Side-chain substitutions in a nanobody designed against an anti-sigma factor antagonist

The starting design is a 116-residue nanobody, modelled against a largely helical face of its target, an anti-sigma factor antagonist from Streptosporangiaceae. All structures here are predicted, and every binding outcome is computed from them rather than measured.

Target sequence: MTTPLEISVSEHKTVTVITLAGELDIATGDMVRSVVKELVGEGRTRVVIDASPLRFCDASGLEALLDSRAYILSVGGSLRLAGVHGVLALVLDVTGLRDLFVINKTPAESVTALSVTRQLSVV

Starting design: QLQLVESGGGLVQAGGSLRLSCTASGSAHLMGWFRQGPGKEREFVALISVRSGSTYYADSVKGRFTISRDNAKNTLYLQMNSLKSEDTAVYYCAAILAGGVPKVVWGKGTRVTVSS

Computed backbone of the complex, before any changes:
């Protein structure tokens, strides 16, 4: 039996992209939290969450994204969302929490932005 | 329908402290505080997960404000320390309800004025 959420991880130099395919809710939110915890433990703290293949997100899914953001920021990392659309976009709009996240249209744009930000933060 | 009643707003001098309360008539998934300053749009202040107790803060209040919840009283608190004139706003309690399409319930708001 396949899970309703599939998570893939890819590296782009110093930036890690987490791709979420399927449904993010109370049953699957811990999967995202665990991946983020593992990445941070490996020193991978420049993170893009690509929601392009995400088909569903509810308040529990939003909580998982908020927890992931809080954890990454607590260690001085950076998080961007990409591919925000459909139900996730609606959830962010109706909750008034869209501006809490840094959002790019595509994961490639987020990767580029985090690569430039790393150079500036060396100071 | 879930109802939220805020209290605790008032006038306080800069550097002072104030505690806001919000009593809820039912359960929510996430609860929090937003604020709207003069001439500004409503902005996020703090949020707490009812399930896990995890807390989230806007950068502008982190380290100065603390959100908490008393489960027995179904009451949400915002402790505001080291207040600045920029914190002057109407503060709104908010509840984010679970379900397919999330819904936000807002309180009526309580005014906080920080004088220098």
């Amino acid at each position: 039996m396949t899970t309703p959420l599939e998570i893939s991880v890819s590296e782009h130099k110093t930036v890690t992209v987490i791709t979420l395919a399927g449904e993010l809710d109370i049953a699957t939110g811990d999967m995202v939290r665990s991946v983020v915890k593992e990445l941070v433990g490996e020193g991978r703290t420049r993170v893009v969450i690509d929601a392009s293949p995400l088909r569903f997100c509810d308040a529990s899914g939003l909580e998982a994204l908020l927890d992931s953001r809080a954890y990454i920021l607590s260690v001085g990392g950076s998080l961007r969302l990409a591919g925000v659309h459909g139900v996730l976009a609606l959830v962010l709009d109706v909750t008034g929490l869209r501006d809490l996240f840094v959002i790019n249209k595509t994961p490639a744009e987020s990767v580029t932005a985090l690569s430039v930000t790393r150079q500036l933060s060396v100071v | 329908q879930l109802q939220l009643v805020e209290s605790g707003g008032g006038l306080v001098q800069a550097g002072g402290s104030l505690r806001l309360s919000c009593t809820a008539s039912g359960s929510a998934h996430l609860m929090g505080w937003f604020r709207q300053g003069p001439g500004k749009e409503r902005e996020f202040v703090a949020l707490i997960s009812v399930r896990s107790g995890s807390t989230y803060y806007a950068d502008s209040v982190k380290g100065r404000f603390t959100i908490s919840r008393d489960n027995a009283k179904n009451t949400l608190y915002l402790q505001m320390n080291s207040l600045k004139s920029e914190d002057t706003a109407v503060y709104y309690c908010a509840a984010i309800l679970a379900g397919g399409v999330p819904k936000v319930v807002w309180g009526k708001g309580t005014r906080v004025t920080v004088s220098s």

Numbering is sequential along each chain and follows no antibody scheme. On the polar side of the site, the binder's His29, Leu30, Ser49 and Arg51 gather around target Glu63, while its Ser54 and Tyr56 hydrogen-bond to target Asp67. On the more hydrophobic side, the binder's Phe34, Phe44, Leu47, Ile96, Pro102 and Val104 cover the target's Val91, Thr95, Gly96, Leu97 and Leu100. This design is the first running best, and each candidate is made by substitution in the running best of the moment.

1. Is the interaction likely to be reinforced by V104S, which replaces a valine resting on target Thr95? No, it is predicted to stay much as it is. The serine hydrogen-bonds to the backbone of target Val94, which may offset the lost packing. The running best keeps Val104.

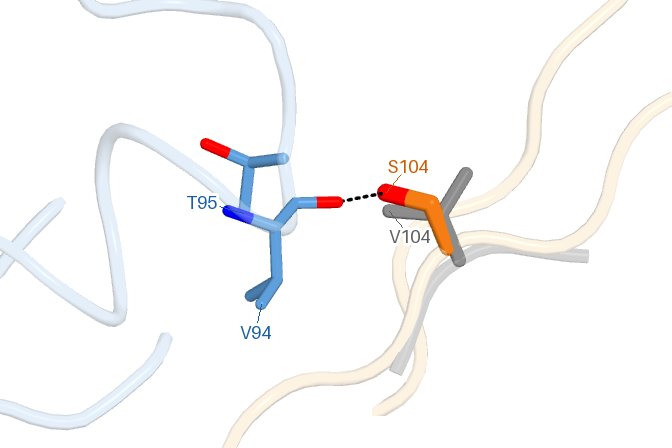
V104S beside target Val94 and Thr95, with the old side chain in gray, the new one in orange and the target's residues in blue. Only one of the repeated predictions is pictured each time, with dashes for its possible hydrogen bonds; the discussion ignores those that don't recur across predictions.

2. Binder Ser52 only grazes target Glu63, and binder Ile96 lies against target Thr95. Were the binder to carry S52T+I96Y, how would it fare? Likely worse than the running best. The model cannot place this candidate reliably. A tyrosine ring may be too bulky for the isoleucine's space, but the two substitutions cannot be judged separately, and neither is kept.

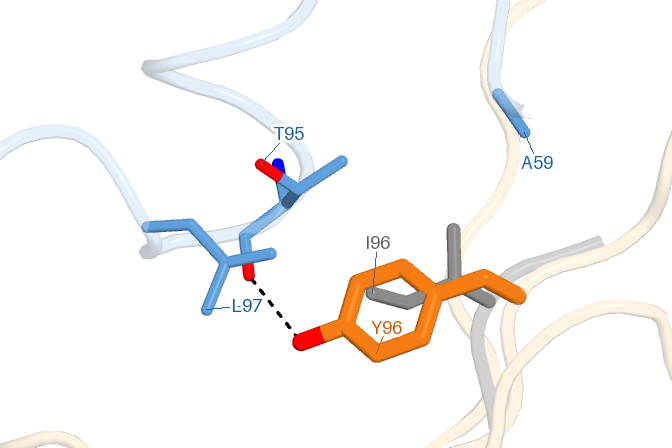
I96Y with target Ala59, Thr95 and Leu97.

3. Binder Tyr56 leans on target Leu66 and Ala70 and hydrogen-bonds to target Asp67, while binder Gly100 brushes target Phe56 and Asp58. Would Y56K+G100N help or hurt? Neither, really, according to the prediction. The binder adopts a different pose, in which its Lys56 forms a salt bridge with target Glu63 and its Asn100 has no consistent partner. One set of contacts seems to be traded for another of similar worth, and the running best stands.

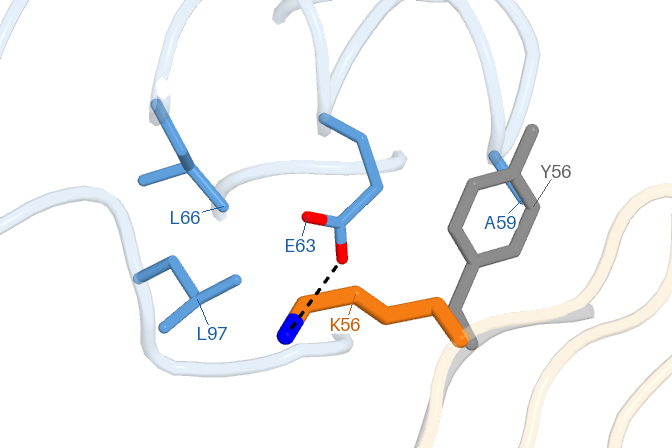
Y56K with target Ala59, Glu63, Leu66 and Leu97, the old binder overlaid on the new pose.

4. Is S52Q, which lengthens the serine at the fringe of target Glu63, neutral as far as binding goes? No, it is predicted to be detrimental. No dependable pose emerges, so the contacts cannot explain the loss. Glutamine may add flexibility without gaining a strong partner, and the binder keeps its serine.

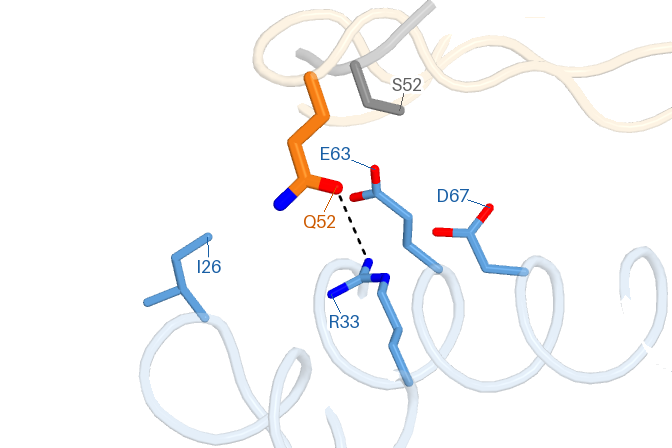
S52Q with target Ile26, Arg33, Glu63 and Asp67.

5. Binder Arg51 forms a salt bridge with target Glu63 but sits near the like charge of target Arg33, and binder Ser54 hydrogen-bonds to target Asp67. Is the R51S+S54M candidate a poorer binder than the running best? No, it is computed to be about equivalent. The new serine scarcely reaches Glu63, the methionine only skims target Asp67 and Ala70, and binder Tyr56 comes away from that alanine. Relief of charge repulsion may balance the lost bonds. Neither substitution is carried forward.

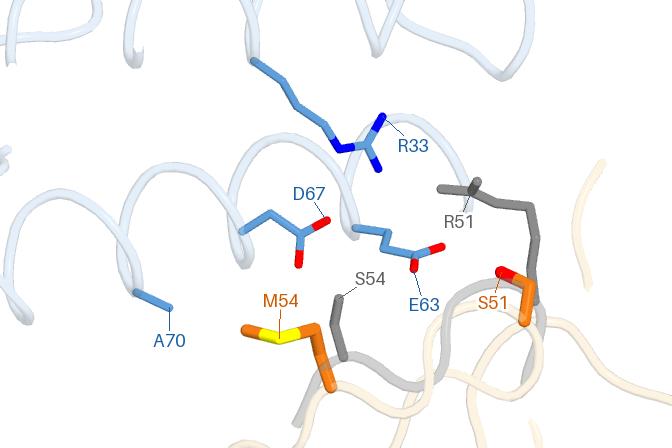
R51S+S54M with target Arg33, Glu63, Asp67 and Ala70.

6. Binder Leu30 and Ser49 both press against target Glu63, and the serine also hydrogen-bonds to it. Is L30A+S49K likely to reinforce the interaction? No, it is likely to undermine it severely, and the model finds no convincing placement. Although lysine complements glutamate in charge, it may not fit where a small hydroxyl does. Shortening the leucine could also contribute, and both substitutions are dropped.

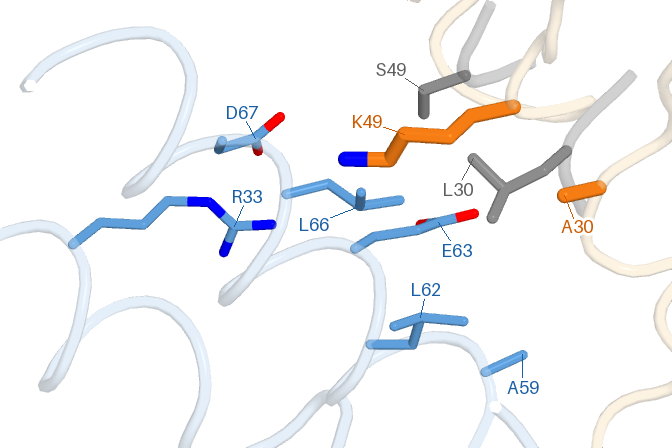
L30A+S49K with target Arg33, Ala59, Leu62, Glu63, Leu66 and Asp67.

7. Binder His29 covers target Ala59 and Ser60 and hydrogen-bonds to target Ser60 and Glu63. How would a binder carrying H29N compare with the running best? It is expected to do worse. Its pose is too uncertain to read contacts from, but the smaller, polar asparagine plausibly covers this patch of helix less well than the ring does. The histidine stays.

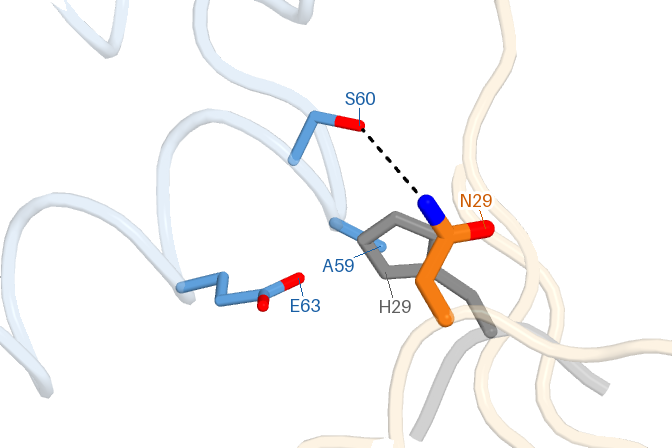
H29N with target Ala59, Ser60 and Glu63.

8. Binder Leu47 rests on target Leu97, and binder Ser52 still makes only glancing contact with target Glu63. Would L47Y+S52R help or hurt? It is predicted to help greatly. The tyrosine keeps the contact with Leu97 and adds a hydrogen bond to the backbone of target Thr95. The arginine forms salt bridges with target Asp30 and Asp67 and lies along target Arg33 despite their like charges. Binder Arg51 is no longer close to Arg33, and binder Tyr56 loses its contact with target Ala70. Bridging two carboxylates is a plausible source of the gain, though this pair alone cannot assign credit. The candidate becomes the running best.

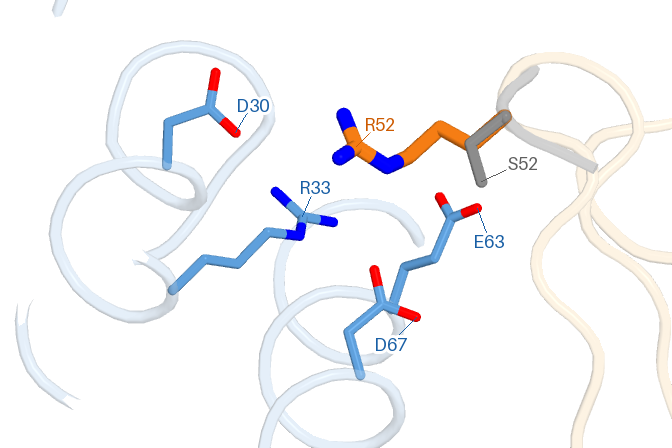
S52R with target Asp30, Arg33, Glu63 and Asp67.

9. Binder Val101 touches target Leu90, and binder Pro102 sits on target Ala59 and Val91. Is V101P+P102I a neutral change? No, it is modelled as beneficial. The new proline has no lasting contact with the target, while the isoleucine reaches target Thr95 as well as Ala59 and Val91. Binder Leu30 slips off target Glu63. The isoleucine may fill this surface more fully, or moving the proline may reshape the loop favorably. Both substitutions enter the running best.

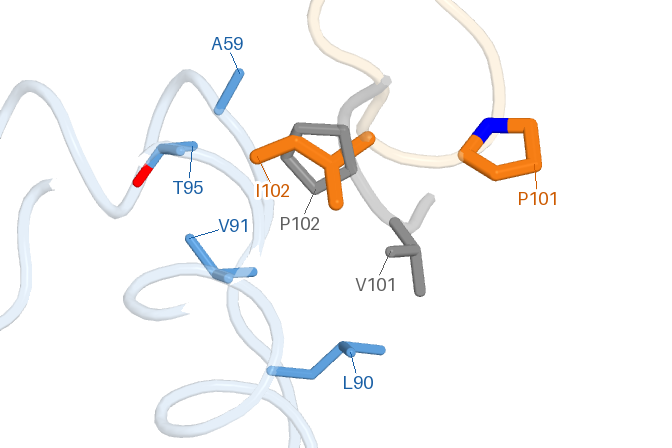
V101P+P102I with target Ala59, Leu90, Val91 and Thr95.

10. Binder Tyr47 contacts target Leu97 and hydrogen-bonds to the backbone of target Thr95. Is the Y47L candidate, which restores the starting residue, a poorer binder than the running best? No, it is predicted to be a better one, and it takes over. The leucine only lightly touches target Leu66 and Leu97, but binder Leu30 returns to target Glu63 and binder Ile102 gains target Val94. The smaller side chain may let the rest of the interface settle. This also points to the arginine as the useful half of L47Y+S52R.

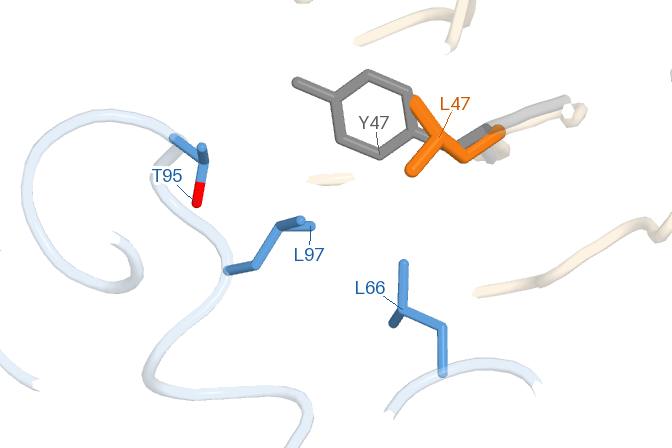
Y47L with target Leu66, Thr95 and Leu97.

11. Binder His29 now lies over target Ala59 and Ser60 and hydrogen-bonds to target Glu63. Is H29L likely to strengthen the interaction? Yes, the prediction is for stronger binding. The leucine fits against Ala59 and Glu63, and binder Leu47 closes onto target Leu97 again. Taken with H29N, this suggests that the position benefits more from nonpolar bulk than from hydrogen bonding. Leu29 joins the running best.

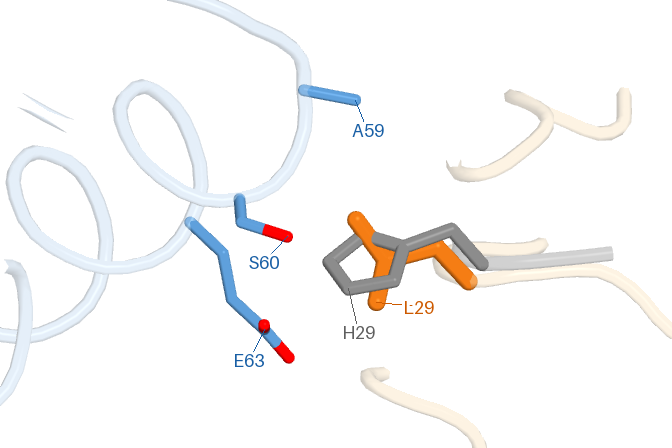
H29L with target Ala59, Ser60 and Glu63.

12. Were the binder to carry I96L, replacing the isoleucine against target Thr95 with its isomer, how would it fare? Likely far worse than the running best. The leucine still meets Thr95, though binder Leu47 loses its hold on target Leu97. These contacts hardly explain so large a drop, but isoleucine's branching near the backbone may support the shape of the binding surface. Ile96 is retained.

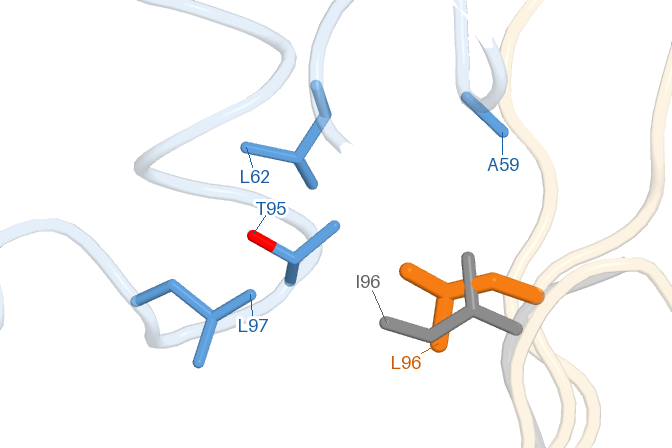
I96L with target Ala59, Leu62, Thr95 and Leu97.

13. Binder Arg52 bridges target Asp30 and Asp67 and lies against target Arg33 and Glu63, while binder Val104 covers target Val94 and Thr95. Would R52Q+V104N help or hurt? It is expected to hurt. The glutamine merely rests on Asp67, and the asparagine touches Thr95 and hydrogen-bonds to its backbone. Binder Leu30 shifts from Glu63 to target Leu66, and binder Ser54 loses its bond to Asp67. Binder Tyr56 trades packing against Asp67 for target Leu100 and a hydrogen bond to the Leu66 backbone. The missing salt bridges are a likely cause, though the asparagine may share the blame. Neither substitution is kept.

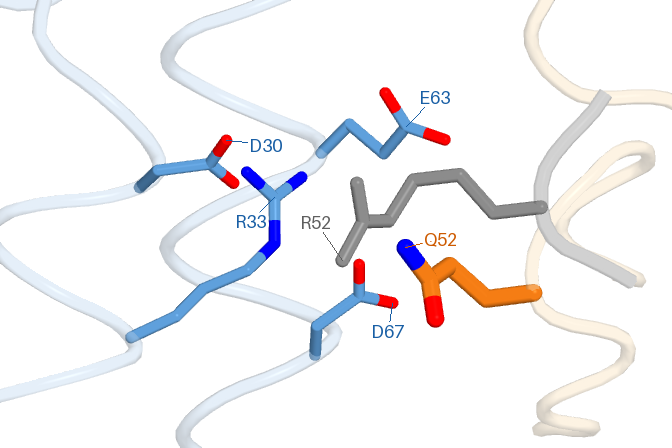
R52Q with target Asp30, Arg33, Glu63 and Asp67.

14. R52S+L97G removes that same bridging arginine along with the binder's own Leu97, which just brushes target Ala59. Is this neutral for binding? No, it is predicted to be highly detrimental, and no reliable pose remains. Lost charge pairing and a loop loosened by glycine could each play a part. The running best is unchanged.

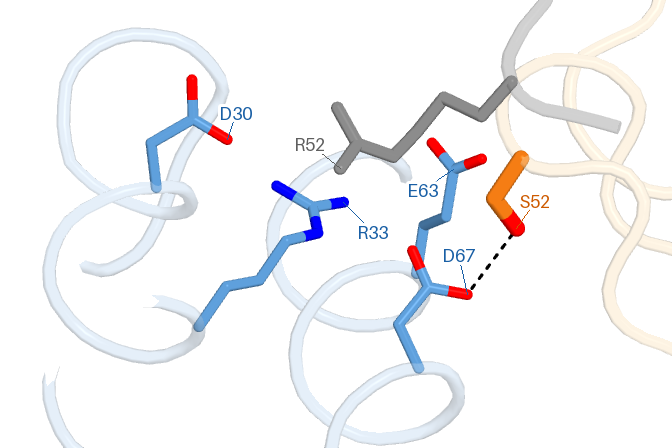
R52S with target Asp30, Arg33, Glu63 and Asp67.

15. With R52S alone, replacing the arginine paired with target Asp30 and Asp67, is the candidate a poorer binder than the running best? Yes, it is computed to be far poorer. The serine hardly reaches target Glu63 and Asp67, while binder Arg51 takes up a salt bridge with Glu63, close to the like charge of target Arg33. This isolates Arg52 as a major contributor, probably through its reach and charge, and it stays.

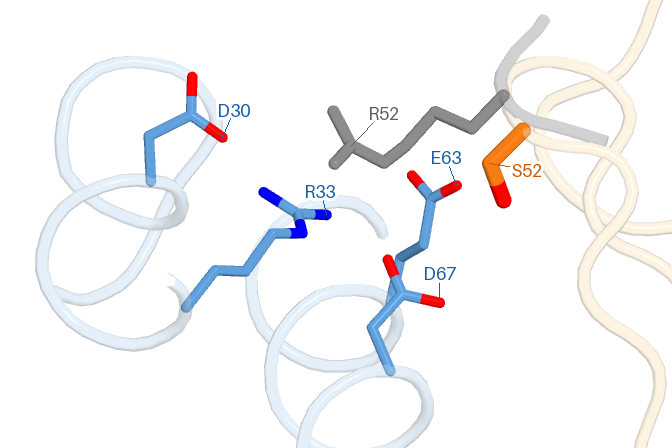
R52S as a single substitution, with target Asp30, Arg33, Glu63 and Asp67.

16. Is the interaction likely to be reinforced by S49E, at the serine that hydrogen-bonds to target Glu63? No, it is likely to be badly undermined, and the model cannot settle on a pose. Glutamate would put a negative charge beside Glu63. Since the candidate with lysine here also fares very poorly, size may matter as well as charge. The binder keeps Ser49.

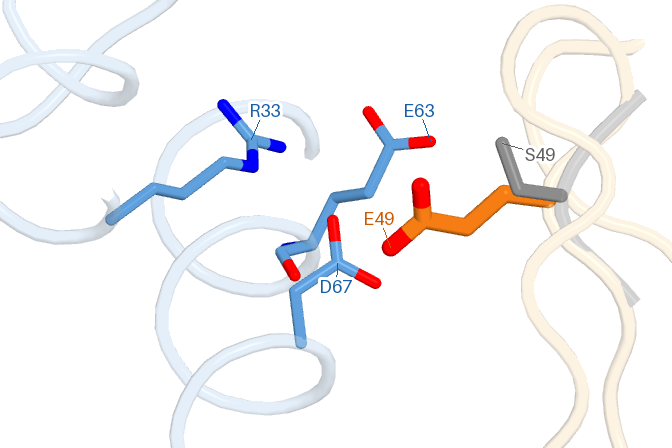
S49E with target Arg33, Glu63 and Asp67, the candidate overlaid on the earlier design's pose.

17. Binder Ser54 hydrogen-bonds to target Asp67, and binder Val104 sits against target Val94 and Thr95. How would the binder fare with S54D+V104G? Likely far worse than the running best, with no trustworthy placement on the target. The aspartate may repel Asp67, while glycine leaves no side chain for packing. Their effects are not separated, and neither is adopted.

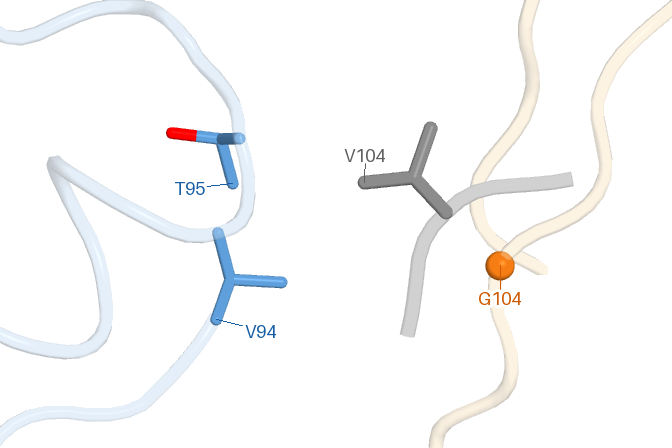
V104G with target Val94 and Thr95, the candidate overlaid on the earlier design's pose.

The best design overall is candidate 11, which carries H29L+S52R+V101P+P102I relative to the start. It is predicted to bind far better than the starting design, and its interface is modelled with confidence.

Final design: QLQLVESGGGLVQAGGSLRLSCTASGSALLMGWFRQGPGKEREFVALISVRRGSTYYADSVKGRFTISRDNAKNTLYLQMNSLKSEDTAVYYCAAILAGGPIKVVWGKGTRVTVSS

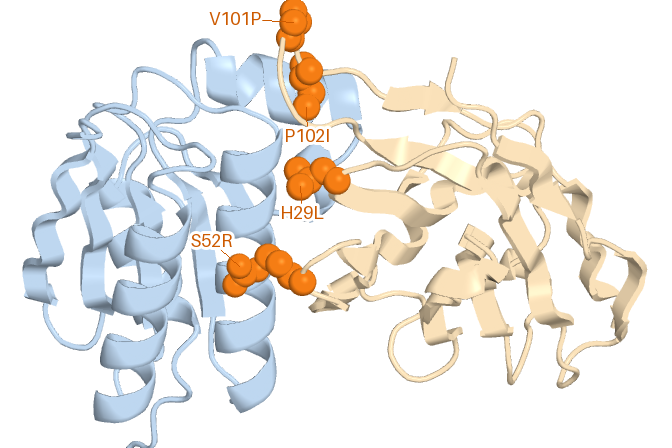
The whole final complex, with the target in pale blue, the binder in pale orange and the side chains that differ from the start as orange spheres.

What, then, does this target want from a binder? On the polar side, the predictions favor a long, positive arginine at binder position 52, spanning target Asp30 and Asp67, and a small serine at 49, bonding to target Glu63. At binder position 29 they prefer leucine to histidine, and histidine to asparagine. Binder Ser54 and Tyr56 bond to Asp67, though each is replaced in one paired substitution at no clear predicted cost. Binder Asp59 pairs with target Arg69, a contact that goes untested.

On the hydrophobic side, the predictions favor isoleucines at binder positions 96 and 102 around target Thr95, the latter tested only together with Pro101, and leucine over tyrosine at 47 against target Leu97. Binder Phe34 and Phe44, never varied, complete this surface with Val104, where serine is tolerated in the starting design. The predictions argue against shortening Arg52, placing a large charged residue at 49, exchanging Ile96 even for leucine and, less certainly, putting an acid at 54. At positions 29 and 47, they favor a nonpolar side chain that fits over one that offers an extra hydrogen bond.